The target is gliding motility lipoprotein GldH from Candidatus Ornithobacterium hominis.

Target sequence: MRTKKLIFIIFVFCFFSCQSCEEKENFYKNSKNINSEWMLNDTVKFEFLGNQMRNQYNIFFILRNNNEYPYRNIYLLTKLKTPKGEEKIDTLEYQLAKASGEWLGDGMGAVKQNKLVYKSSIALRDSGDYQIQITHGMRDEKLKGIEGVSLLIDEIKNDK

Starting minibinder: MSERERRAQLRAFRRALRSRGVGRDEEATLRAVEEAVSDPDERRRLKRYVRAFNADGGASLSPEEQVEFIQLMKRNRVEGPGAVAPDEVDAE

The predicted pose of the binder on its target:
Amino acid sequence: MRTKKLIFIIFVFCFFSCQSCEEKENFYKNSKNINSEWMLNDTVKFEFLGNQMRNQYNIFFILRNNNEYPYRNIYLLTKLKTPKGEEKIDTLEYQLAKASGEWLGDGMGAVKQNKLVYKSSIALRDSGDYQIQITHGMRDEKLKGIEGVSLLIDEIKNDK
Amino acid sequence: MSERERRAQLRAFRRALRSRGVGRDEEATLRAVEEAVSDPDERRRLKRYVRAFNADGGASLSPEEQVEFIQLMKRNRVEGPGAVAPDEVDAE
Repeated sequence: MRTKKLIFIIFVFCFFSCQSCEEKENFYKNSKNINSEWMLNDTVKFEFLGNQMRNQYNIFFILRNNNEYPYRNIYLLTKLKTPKGEEKIDTLEYQLAKASGEWLGDGMGAVKQNKLVYKSSIALRDSGDYQIQITHGMRDEKLKGIEGVSLLIDEIKNDK
Repeated sequence: MSERERRAQLRAFRRALRSRGVGRDEEATLRAVEEAVSDPDERRRLKRYVRAFNADGGASLSPEEQVEFIQLMKRNRVEGPGAVAPDEVDAE
């Protein structure tokens, strides 16, 4: 009798402790290594399939820098190509360090991860392959200190 | 695309070109283009972009033209007068 009540109380307590657990699954995630030598004409490319549903998506870059990166900011030159051949071209600027020189990215080692917003609340409704191309817009011919770039796409679920 | 995103992209473009010395002295920048760019078509396009930047900060340029502007400056190693290095992390 007491043992069953104690087990029930512990079980209910554990149940309340886990009610906020929610796993997110990415619509798309892929990574490309640059290995700290990003040439002015090196293009990072990601391809993904569109979804004909009426969902919206957030698109992020995960930029990985090490301590060889010499600047507090980075310019990225981007192209989004749709399956229909439309191209959307952007110039983007992101901060990677505070004015003090402290890195903004997360990580316990020499490599910092920066989650950078690329697109917010966009539709990917065309059937077929989308492509995102990324080059750096810094003055350097060979840009040191970028280990790699990942593309992360999350679905925004509005219809419940 | 949102208006905030469009304004942010235009600001990033302008900052990238100003760091290369564009916008301070149009005639000096045009001379730098003439001296550095050997391909006649690239030279003509880049001069047009420099003039647009000095007229309206490049607001009349399409996003495609804005990126090409940066790429042509970079590929031909063109800098206007008063070009500054990007903000560096390793001060001193």

All structures and binding outcomes here are computed, not measured.

## Variant 1

Problem. The binder's loop residue E79 forms a salt bridge with target R139. Rate the replacement E79F: is it predicted to help, hurt or be neutral?

Solution. It hurts badly. The model finds no reliable pose, so new contacts cannot be assigned. The starting design may depend on this charge pair to hold its loop.

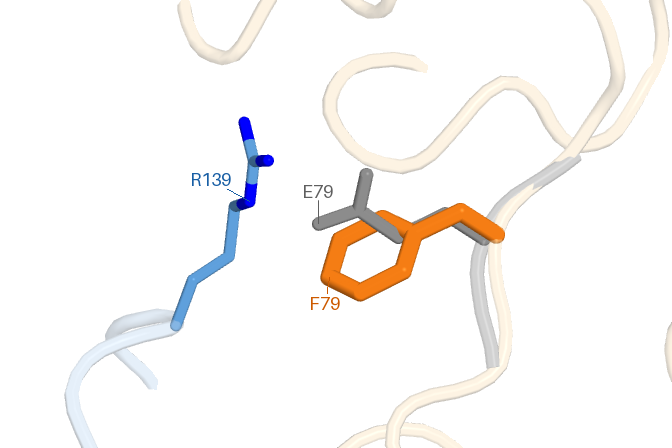
E79F near target R139, overlaid on the earlier pose, with the old side chain gray, the new one orange and the target blue. Only one of the repeated predictions is pictured each time, with dashes for its possible hydrogen bonds; only those that persist from model to model count as bonds in the text.

## Variant 2

Problem. Binder P63, in helix 4, rests on target I89. Do P63A and E79Y together bring stronger predicted binding than the parent, the best design so far?

Solution. No, predicted binding weakens greatly, again without a trustworthy pose. Losing the salt bridge is a plausible cause, but P63A may contribute.

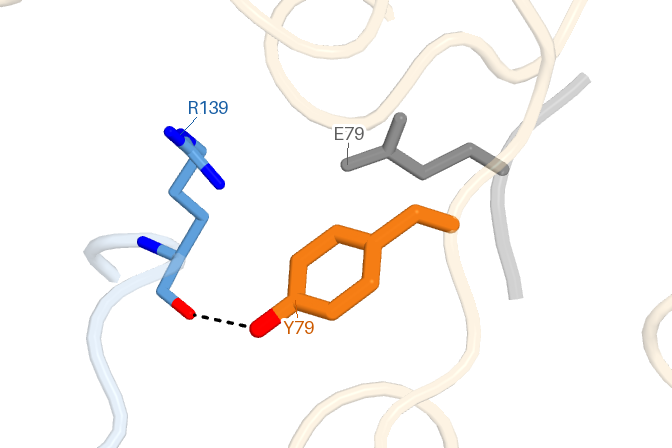
E79Y near target R139.

## Variant 3

Problem. I70, in helix 4, packs against target L77. Is the binder predicted to become less sticky with I70N?

Solution. Yes, far less sticky, and its placement becomes uncertain. Asparagine may be too small and polar to cover the target's leucine.

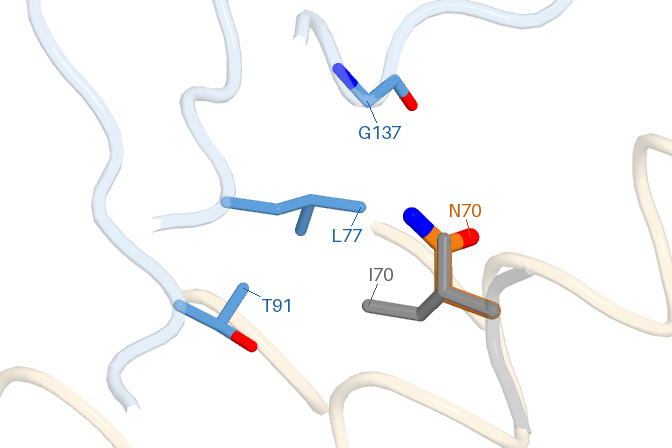
I70N, overlaid on the earlier pose, near target L77, T91 and G137.

## Variant 4

Problem. The binder's first residue only grazes target D90. Is M1E predicted to help, hurt or be neutral?

Solution. It helps, and this variant becomes the parent. E1 makes no lasting contact with the target, so the contacts do not explain the gain.

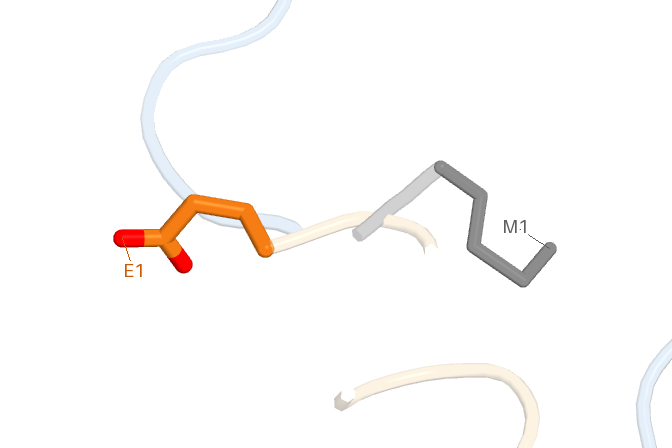
M1E, with the old binder overlaid on the new pose and no target residue in range.

## Variant 5

Problem. R20, in helix 1, lies against target R139 and hydrogen-bonds to the backbone of target M138. I70 touches target L77. Do R20W and I70H strengthen predicted binding?

Solution. No, it roughly matches the parent's, and neither is kept. W20 retains the packing but loses the hydrogen bond. H70 touches target Y75, L77 and G137 and bonds to the G137 backbone, while binder R15 leaves Y75. Gains and losses may cancel.

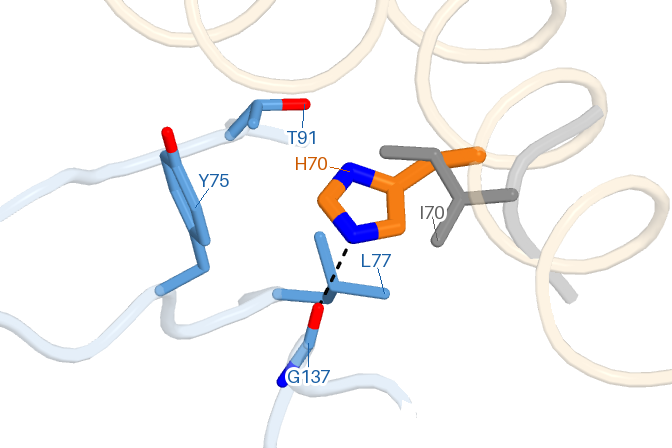
I70H among target Y75, L77, T91 and G137.

## Variant 6

Problem. In helix 1, Q9 packs on and hydrogen-bonds to target D90, and A16 touches target Y75. In helix 4, V67 contacts target L77 and I89. With Q9N, A16V and V67L, is the binder predicted to be less sticky?

Solution. No, it becomes much stickier, and all three carry forward. The old contacts persist, N9 adds a hydrogen bond to the target's T91 backbone, and binder R77 now packs on target E141. The shorter amide may suit the strand, and the larger nonpolar side chains may fill space better, but their shares cannot be separated.

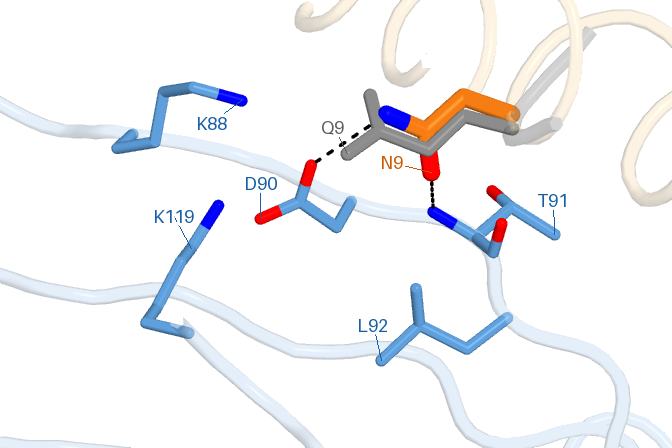
Q9N beside target D90, T91 and L92.

## Variant 7

Problem. R20 rests on target R139, and the binder's loop residue P86 on target Y71 and M138. Rate the predicted effect of R20Y with P86A.

Solution. The pair helps and joins the parent. Y20 still lies against R139. A86 packs on target Y75 and M138 and hydrogen-bonds to Y75 through its backbone. Binder D87 gains contacts with target Y71 and the R72 backbone, though binder R77 loses its packing on E141. Removing proline frees a backbone NH and may let the loop settle, but either replacement could be responsible.

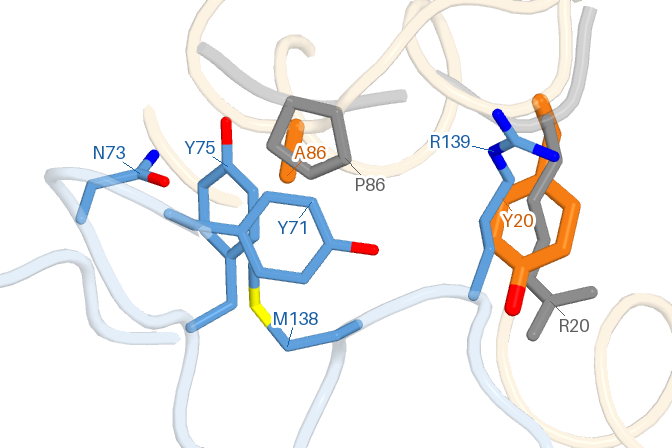
P86A and R20Y near target Y71, Y75, M138 and R139.

## Variant 8

Problem. A12, in helix 1, touches target T91 and L92, and A86 sits on target Y75 and M138. D87 packs on target Y71 and R72, holding R72 by hydrogen bonds and a salt bridge. Do A12L, A86R and D87F strengthen predicted binding?

Solution. No, it weakens sharply. L12 additionally reaches target E93, and R86 trades its contacts for a hydrogen bond to Y71. F87 spreads over target Y71, Y75, M138 and R139 but releases R72. The added bulk probably disrupts the loop's polar fit, though no single replacement can be blamed.

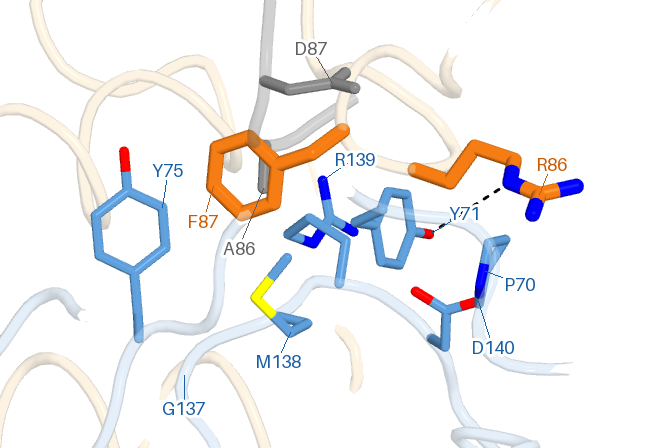
D87F and A86R near target Y71, Y75, M138 and R139, with the old binder overlaid on the new pose.

## Variant 9

Problem. In helix 1, E5 forms a salt bridge with target K119 while lying near the like-charged D90, and F13 packs on target T91. Is the binder predicted to be less sticky with E5H and F13K?

Solution. Yes, much less. H5 loses steady contact, K13 still touches T91, and binder D87 loses its salt bridge to target R72. The missing charge pairs may matter, as may putting a charge in place of a nonpolar ring.

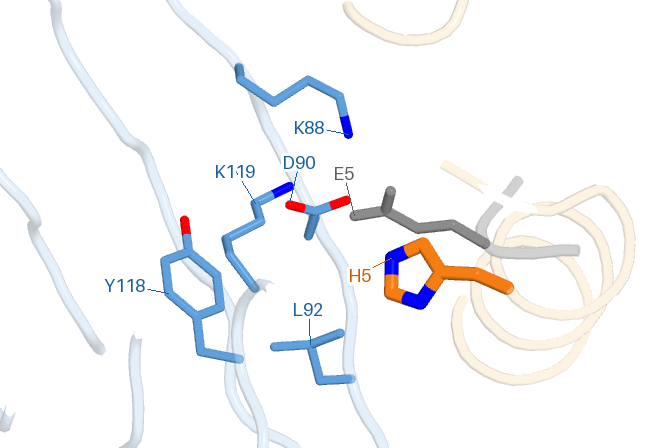
E5H near target K88, D90 and K119.

## Variant 10

Problem. In the parent, Q71 of helix 4 has no steady target contact. Is Q71L predicted to help, hurt or be neutral?

Solution. It is about neutral and is not kept. L71 only brushes target L77, probably burying too little surface to matter. New hydrogen bonds from binder K74 to target H136 and M138 bring no evident gain.

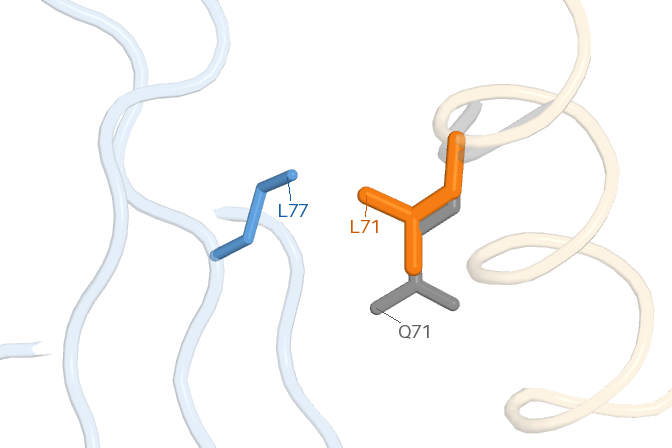
Q71L beside target L77.

## Variant 11

Problem. The parent's E1 lightly touches target K88. Does E1S strengthen predicted binding?

Solution. No, it stays about level, so E1 remains. S1 has no lasting contact, suggesting that the earlier gain at this position does not require a negative charge.

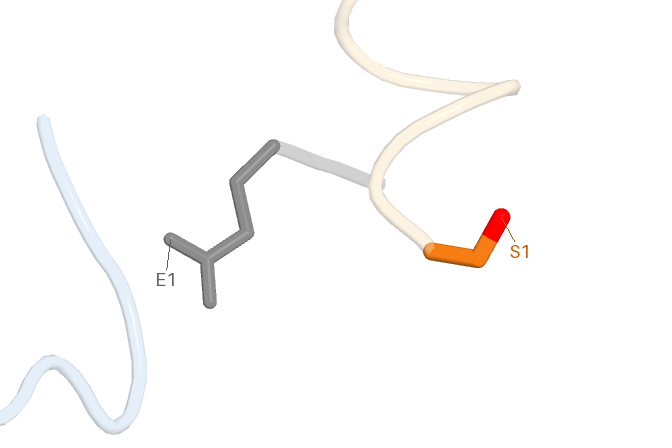
E1S, with the old binder overlaid on the new pose and no target residue nearby.

## Variant 12

Problem. R15, in helix 1, packs on target Y75 and E93 and forms a salt bridge with E93. Is the binder predicted to be less sticky with R15D?

Solution. Yes, less sticky. D15 touches and hydrogen-bonds to Y75 but puts a negative charge beside E93, and binder A86 loses its hold on target Y75 and M138. Turning attraction into repulsion is the likely cost.

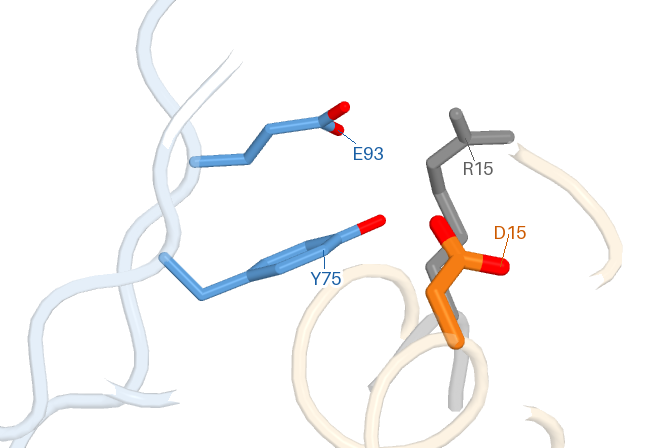
R15D beside target Y75 and E93.

## Variant 13

Problem. F13 rests on target T91, V16 rests on target Y75, and D87 pairs with target R72. Rate the predicted effect of F13Y, V16Y and D87V together.

Solution. They hurt badly. Y13 scarcely reaches T91, while Y16 extends across target Y75, L77, T91 and G137. V87 keeps packing and backbone bonding with R72 but cannot form the salt bridge. Binder A12 and R15 also lose packing, so Y16 may wedge helix 1 away, although the effects are entangled.

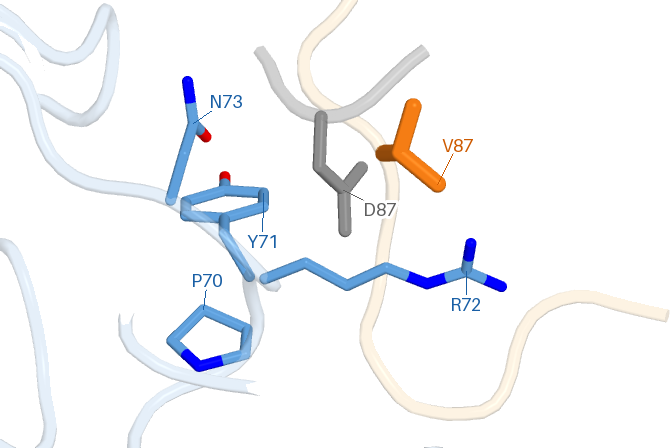
D87V near target P70, Y71, R72 and N73.

## Variant 14

Problem. R11, in helix 1, makes no steady target contact. Does R11K strengthen predicted binding?

Solution. No, it about equals the parent's and is set aside. K11 also stays clear of the target and preserves the charge, which probably explains why little changes.

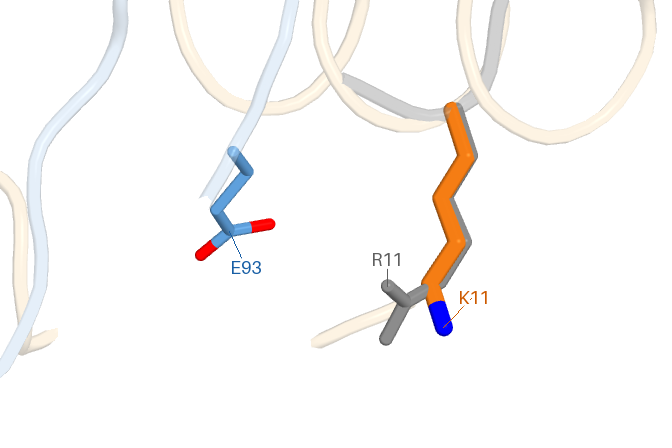
R11K with target E93 nearby.

## Variant 15

Problem. E35, in helix 2, has no steady target contact, and E79 still pairs with target R139. With E35R and E79F, is the binder predicted to be less sticky?

Solution. No, about equally sticky, and the parent stands. R35 makes no lasting contact. F79 lies against R139, which loses its bond to binder V84, while binder Y20 gains a bond to the target's G137 backbone. E79F was very costly in the starting design, so the improved parent, or E35R, may compensate for the missing salt bridge.

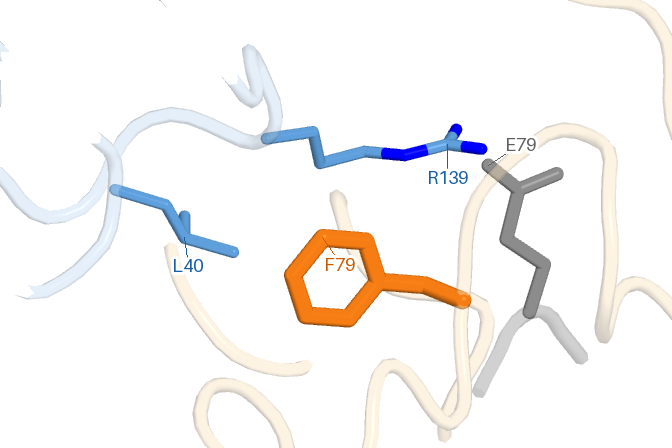
E79F near target L40 and R139.

## Variant 16

Problem. R15 contacts target Y75 and E93, and I70 contacts target L77. Are R15A and I70L together predicted to help, hurt or be neutral?

Solution. They hurt. A15 retains only Y75. L70 still touches L77, but binder L67 no longer does. As with R15D, losing the E93 salt bridge is a likely cause, though I70L may share the blame.

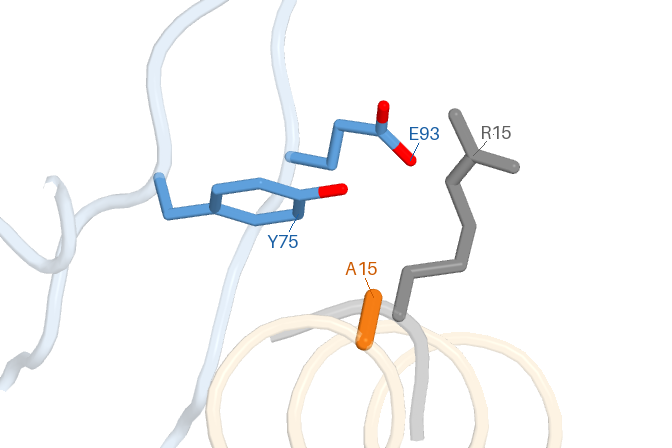
R15A near target Y75 and E93.

## Variant 17

Problem. E5 pairs with target K119, and S19, in helix 1, hydrogen-bonds through its backbone to target R139. Do E5R and S19D strengthen predicted binding?

Solution. No, it weakens. D19 keeps the backbone bond, but R5 sits near the positive target residues K88 and K119. Binder N9 loses its bond to target T91, and A86 leaves target Y75. Repulsion is a plausible cause, though E5R is not tested alone.

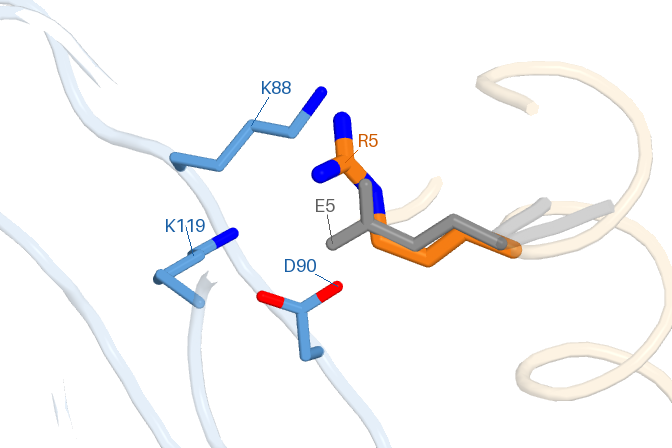
E5R near target K88, D90 and K119.

## What the predictions favor

The best design is variant 7, which carries M1E, Q9N, A16V, R20Y, V67L and P86A and is predicted to bind far better than the start.

Final sequence: ESERERRANLRAFRRVLRSYGVGRDEEATLRAVEEAVSDPDERRRLKRYVRAFNADGGASLSPEEQLEFIQLMKRNRVEGPGAVAADEVDAE

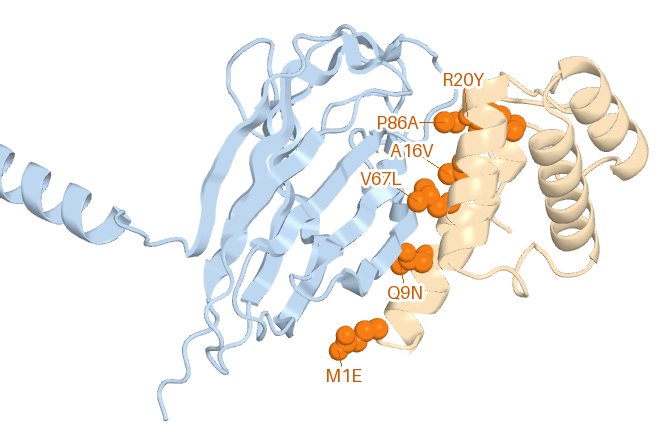
The final complex, with the target pale blue, the binder pale orange and the changed side chains as orange spheres.

On the target's strands, the predictions favor nonpolar cover: binder A12 and F13 on T91, V16 on Y75, L67 on L77 and I89, and I70 on L77. A short amide at binder position 9 suits target D90 and the T91 backbone. At the target's loops, they favor binder Y20 against R139 and a small residue at position 86 against M138, with its backbone free to bond to Y75. Several of these preferences rest on combined replacements.

Around this packing, the predictions favor complementary charges: binder E5 with target K119, R15 with E93, D87 with R72 and, depending on context, E79 with R139. They disfavor reversing the charge at binder position 5 or 15, asparagine at 70, and the combinations that remove D87 while adding bulk at 12 and 86 or at 13 and 16.